# An antibody interface with a Lentisphaerota PIN domain protein

The starting design is an antibody Fv that lies across helices and loops of its target, a PIN domain-containing protein from Lentisphaerota.

Target sequence: MLLMDTCALIWLVEDLNSLGSSAKSSIAGSPDSLHISAISALEISLLATKKRIILPMEPFKWYSEAIKLHGITELPVTGEIAALSGKLPMIHKDPCDRIIIATAMLHKMKILTADDAFRKYEGVKVVW

Starting heavy (HC) and light (LC) variable domains: VH: DVQLVESGGGLVQPGGSRKLSCSASGFTISLYKVHWVRQAPEKGLEWVAYIDKFGSETYYADTVKGRFTISRDDPKNTLFLQMTSLRSEDTAMYYCVRDGLGDDGGSMAFWGQGTTLTVSS VL: DIVMTQATSSVPVTPGESVSISCRSSKSVLTNNGVNFLYWFLQRPGQSPQLLIYRASNRFSGVPDRFSGSGSGTAFTLTISRLEAEDVGVYYCMQDLQPPITFGAGTKLELK

Numbering is sequential along each chain, and residues not marked HC or LC belong to the target. The HC rests against Cys7, Ile10 and Trp11 and reaches Arg52, Asp97 and Asp115, while the LC meets the stretch from Asp116 onward. All structures and binding effects described here are computed, not measured.

## The CDR-H2 contacts and the interface margins

The first candidate combines HC Phe54Ser and LC Arg55Tyr. The phenylalanine lies against Thr6, Cys7, Glu43 and Leu47, and the arginine forms a salt bridge with Asp116. Predicted affinity decreases, so the starting design stands. The tyrosine hydrogen-bonds to Asp116, but the serine keeps only a backbone hydrogen bond to Arg52. Lost ring packing is a plausible cause, although the edits are not separated.

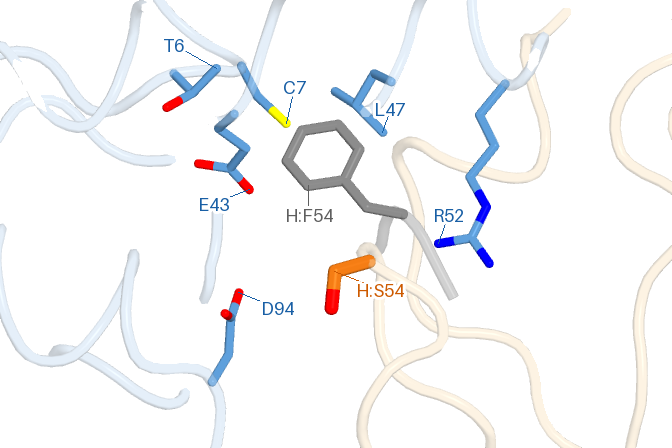
HC Phe54Ser near Cys7, Glu43, Leu47 and Arg52, with the old side chain gray, the new one orange and target residues blue. These views use one predicted model apiece and draw its polar contacts as dashes; the description keeps to bonds found in a majority of the models.

HC Lys53Glu and HC Asp103Tyr replace a lysine salt-bridged to Asp97 and Asp115 and an aspartate hydrogen-bonded to Ser21. The pair is predicted to bind far worse and is dropped. The complex cannot be placed reliably, so new contacts are unknown, but a glutamate facing these aspartates would probably be repelled.

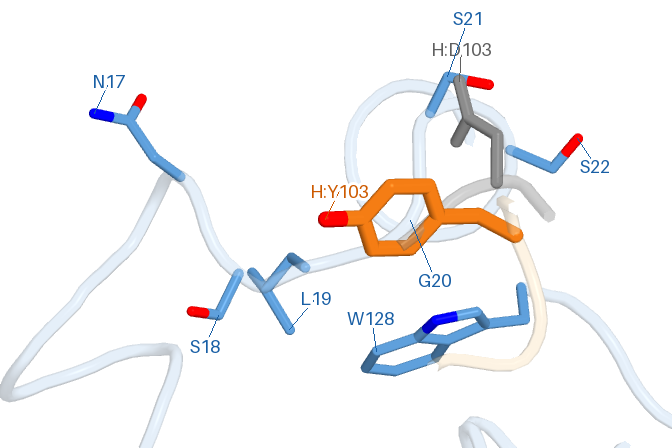
HC Asp103Tyr beside Ser18, Gly20, Ser21 and Trp128.

LC Asn32Ser shortens a side chain that only grazes Glu122. Predicted affinity increases, making this the best design so far. The serine is equally peripheral, and the contacts do not explain the gain.

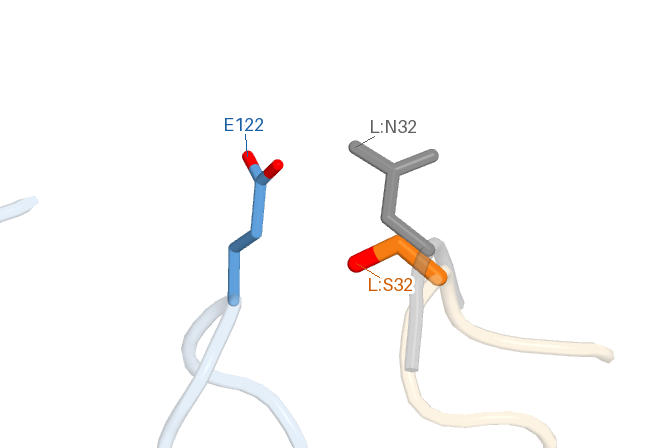
LC Asn32Ser next to Glu122.

## The hydrophobic surface around Cys7 and Trp11

HC Leu31Phe changes a residue resting on Cys7, Ile10 and Trp11; its companion, LC Phe60Ala, changes one with no stable target contact. This candidate is predicted to bind better, and both edits are carried forward. The new ring meets Ile10, Trp11 and Ile53, while the alanine remains uninvolved. Fuller coverage of the hydrophobic patch is the likelier explanation, though an indirect LC effect is possible.

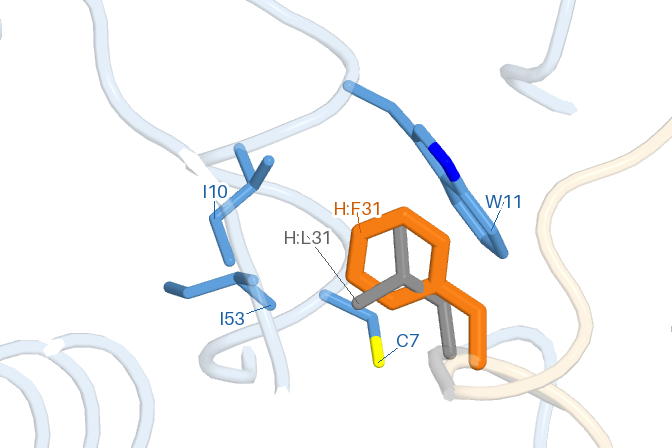
HC Leu31Phe among Cys7, Ile10, Trp11 and Ile53.

HC Phe54Tyr adds a hydroxyl to the ring now seated against Cys7, Glu43, Leu47 and Ile53. Predicted affinity decreases, and phenylalanine stays. The tyrosine hydrogen-bonds to the Cys7 backbone but loses Ile53, and HC Ser30, HC Ser56 and HC Asp74 also lose contacts. Accommodating the hydroxyl apparently costs more than its bond returns.

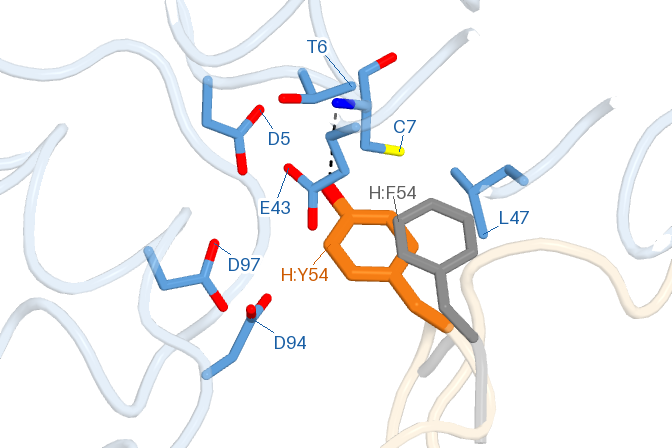
HC Phe54Tyr near Cys7, Glu43, Leu47 and Asp97.

The next candidate pairs HC Leu101Ser, at a residue touching Trp11 and Ala114, with LC Ser32Phe, at the fringe of Glu122. Predicted affinity is essentially unchanged, and neither edit is kept. The serine merely brushes Trp128, while the phenylalanine settles against Glu122. Either both changes matter little or they offset each other.

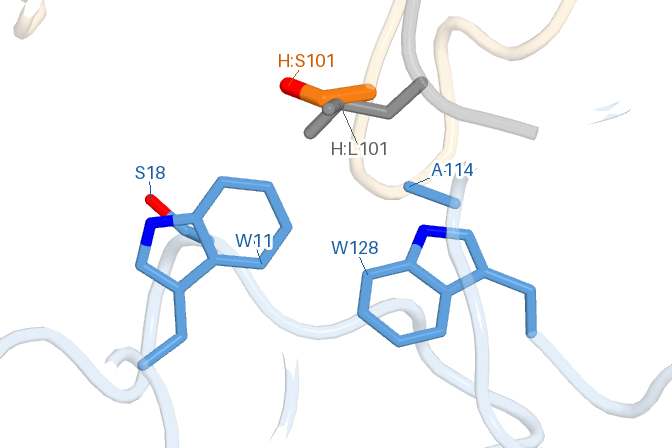
HC Leu101Ser with Trp11, Ser18, Ala114 and Trp128.

## The charged surface from Lys93 to Lys120

HC Glu57Ala removes a carboxylate hydrogen-bonded to the backbone of Lys93 and Asp94, and LC Phe37Leu removes a ring lying against Asp116 and Lys120. The predicted loss of affinity is large, and both are discarded. The alanine still touches Lys93 and the leucine Lys120, but the glutamate's bonds and the ring's Asp116 contact disappear. New bonds from HC Thr58 and HC Tyr59 to the Lys93 backbone seem insufficient compensation.

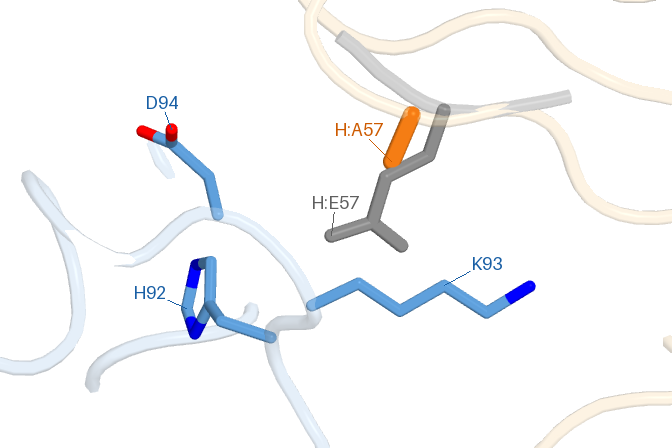
HC Glu57Ala beside His92, Lys93 and Asp94.

HC Tyr32Lys and LC Thr31Ile alter residues that lean on Trp11 and Lys120, respectively. Together they are predicted to bind far worse and are set aside. The isoleucine maintains contact with Lys120, but the lysine scarcely reaches Trp11, and nearby HC contacts with Arg52 are lost. Weaker aromatic packing may be responsible, though either edit could contribute.

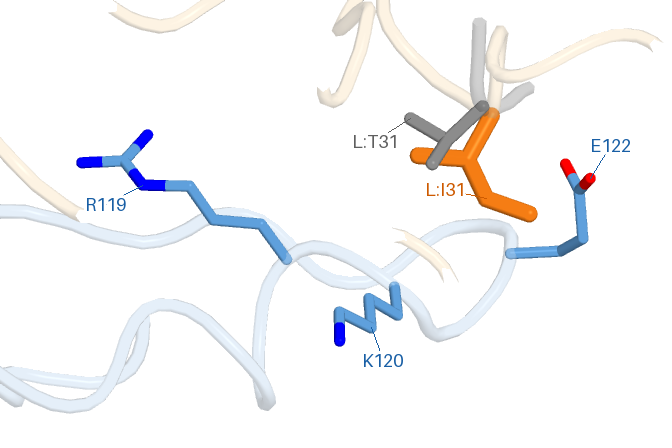
LC Thr31Ile near Arg119, Lys120 and Glu122.

HC Lys53Gly removes the side chain bridging Asp97 and Asp115. It comes with LC Leu97Glu, at a residue that touches Lys120 and hydrogen-bonds to it through its own backbone. Predicted affinity decreases sharply, leaving the best design so far unchanged. The glutamate preserves the backbone bond but not the packing, and the glycine makes no lasting contact. Both candidates lacking HC Lys53 fare badly, suggesting that the acidic pair needs a positive partner.

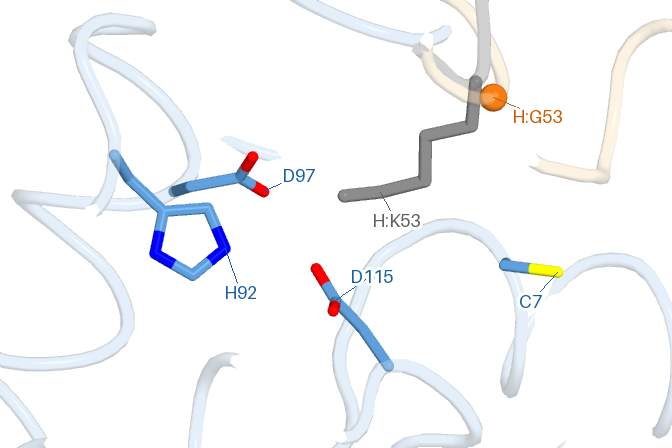
HC Lys53Gly with Cys7, His92, Asp97 and Asp115.

HC Asp103Asn changes a residue that by now has no consistent contact, while LC Arg55Phe replaces the arginine paired with Asp116 and close to the like charge of Arg119. The candidate is predicted to bind about as well and is not adopted. The asparagine hydrogen-bonds to Ser21, and the ring lies against Asp116 and Arg119. These contacts, with relief of the repulsion, may balance the lost salt bridge.

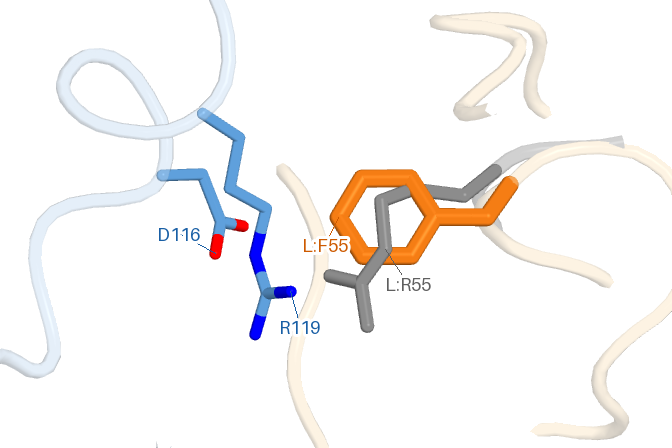
LC Arg55Phe beside Asp116 and Arg119.

HC Asp103Glu lengthens the same unengaged aspartate, and LC Asn33Leu replaces an amide hydrogen-bonded to the backbone of Arg119, Tyr121, Gly123 and Val124. A large decrease in predicted affinity rules the pair out. The glutamate bonds to Ser21, but the leucine only rests on Val124. Its inability to satisfy the exposed backbone is the probable cause.

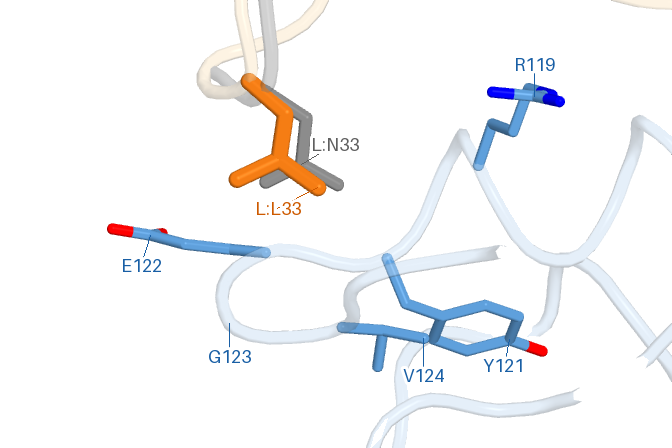
LC Asn33Leu along Arg119, Tyr121, Glu122, Gly123 and Val124.

## The aromatic contacts and the CDR-H3 surface

HC Phe54Gln replaces the ring against Cys7, Glu43, Leu47 and Ile53, while LC Phe37Tyr modifies the one against Asp116 and Lys120. This combination is predicted to bind much worse and goes no further. The glutamine hydrogen-bonds to Glu43, Asp94 and Asp97, and the tyrosine to the Asp116 backbone. As with serine and tyrosine at HC position 54, polar bonding appears a poor substitute for phenylalanine's fit, although the LC edit may share the cost.

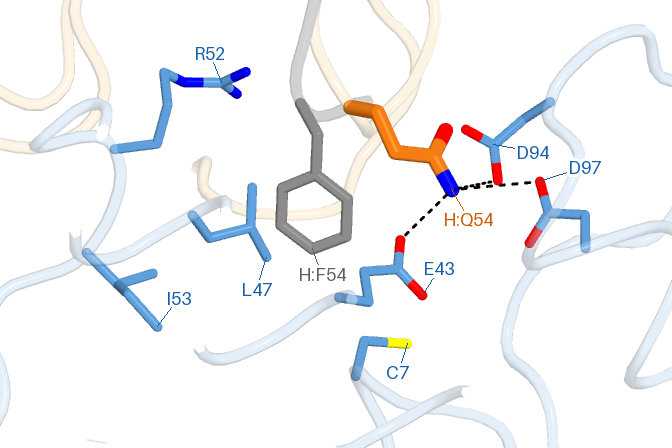
HC Phe54Gln among Cys7, Glu43, Leu47, Asp94 and Asp97.

HC Leu101Lys and HC Gly102Pro change neighbors: the leucine contacts Trp11 and Ala114, and the glycine just skims Trp128. Predicted affinity increases, and this becomes the best design so far. The lysine retains Trp11 and hydrogen-bonds to the Ser18 backbone, while the proline nestles against Ala114, Asp116 and Trp128. Added contact and a stiffer loop could both help, and neither edit can be credited alone.

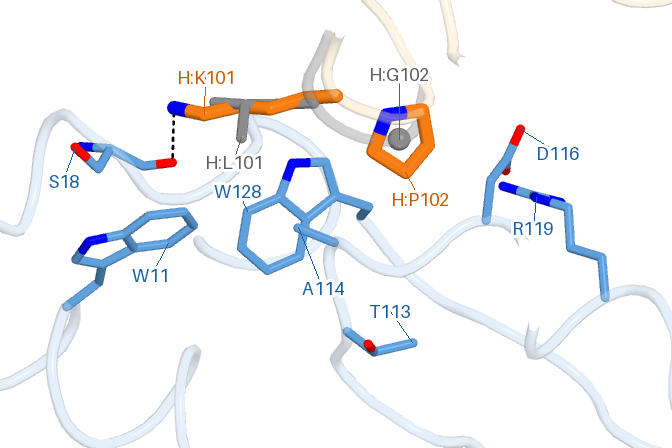
HC Leu101Lys and HC Gly102Pro with Trp11, Ser18, Ala114, Asp116 and Trp128.

HC Phe31Gly strips away the side chain covering Cys7, Ile10, Trp11 and Ile53. The design is predicted to bind worse, so the ring is retained. Glycine makes only glancing contact with Cys7 and Trp11, and HC Ser30 loses its bond to the Arg52 backbone. This single edit supports the inference that the patch rewards hydrophobic bulk.

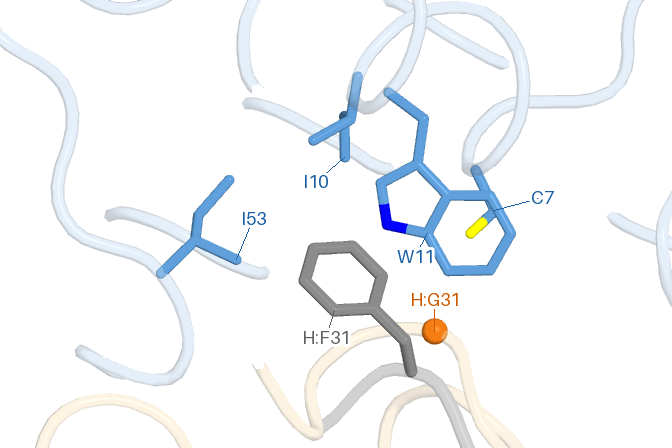
HC Phe31Gly facing Cys7, Ile10, Trp11 and Ile53.

HC Ser56Asn enlarges a residue touching Asp94, and LC Leu97Tyr one whose backbone bonds to Lys120. Predicted affinity holds roughly steady, and the edits are not taken up. Both interactions persist without additions, suggesting that neither depends closely on the original side chain.

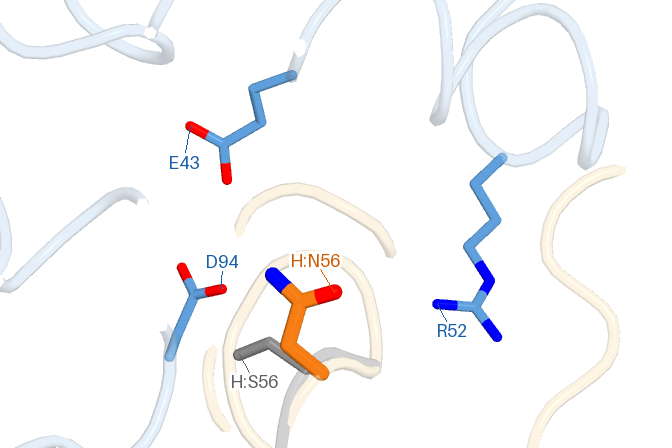
HC Ser56Asn near Glu43, Arg52 and Asp94.

## The interface as a whole

The best design overall carries HC Leu31Phe, HC Leu101Lys, HC Gly102Pro, LC Asn32Ser and LC Phe60Ala. It is predicted to bind far better than the starting design, with a confidently modelled interface.

Final sequences: VH: DVQLVESGGGLVQPGGSRKLSCSASGFTISFYKVHWVRQAPEKGLEWVAYIDKFGSETYYADTVKGRFTISRDDPKNTLFLQMTSLRSEDTAMYYCVRDGKPDDGGSMAFWGQGTTLTVSS VL: DIVMTQATSSVPVTPGESVSISCRSSKSVLTSNGVNFLYWFLQRPGQSPQLLIYRASNRASGVPDRFSGSGSGTAFTLTISRLEAEDVGVYYCMQDLQPPITFGAGTKLELK

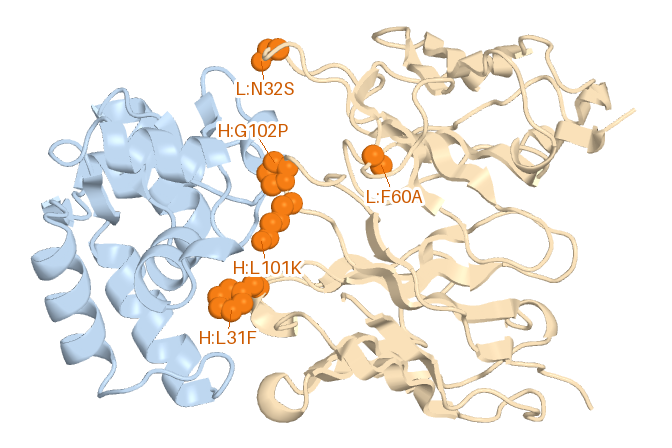
The final complex, with the target pale blue, the binder pale orange and side chains that differ from the start shown as orange spheres.

The predictions favor phenylalanine at HC position 31, over Ile10, Trp11 and Ile53, and at HC position 54, against Cys7 and Leu47. Evidence from paired edits also favors HC Lys53 for Asp97 and Asp115, LC Asn33 for the backbone between Arg119 and Val124, and HC Lys101 with HC Pro102 across Trp11, Ala114 and Trp128. It more tentatively supports keeping HC Tyr32, HC Glu57, LC Thr31 and LC Phe37, whereas HC positions 56 and 103 and LC positions 32, 55 and 97 tolerate some substitutions.

The predictions disfavor uncovering the hydrophobic patch, introducing polar groups at HC position 54, removing or reversing the positive charge facing the aspartates, and replacing side chains that bond to the target's backbone with nonpolar ones.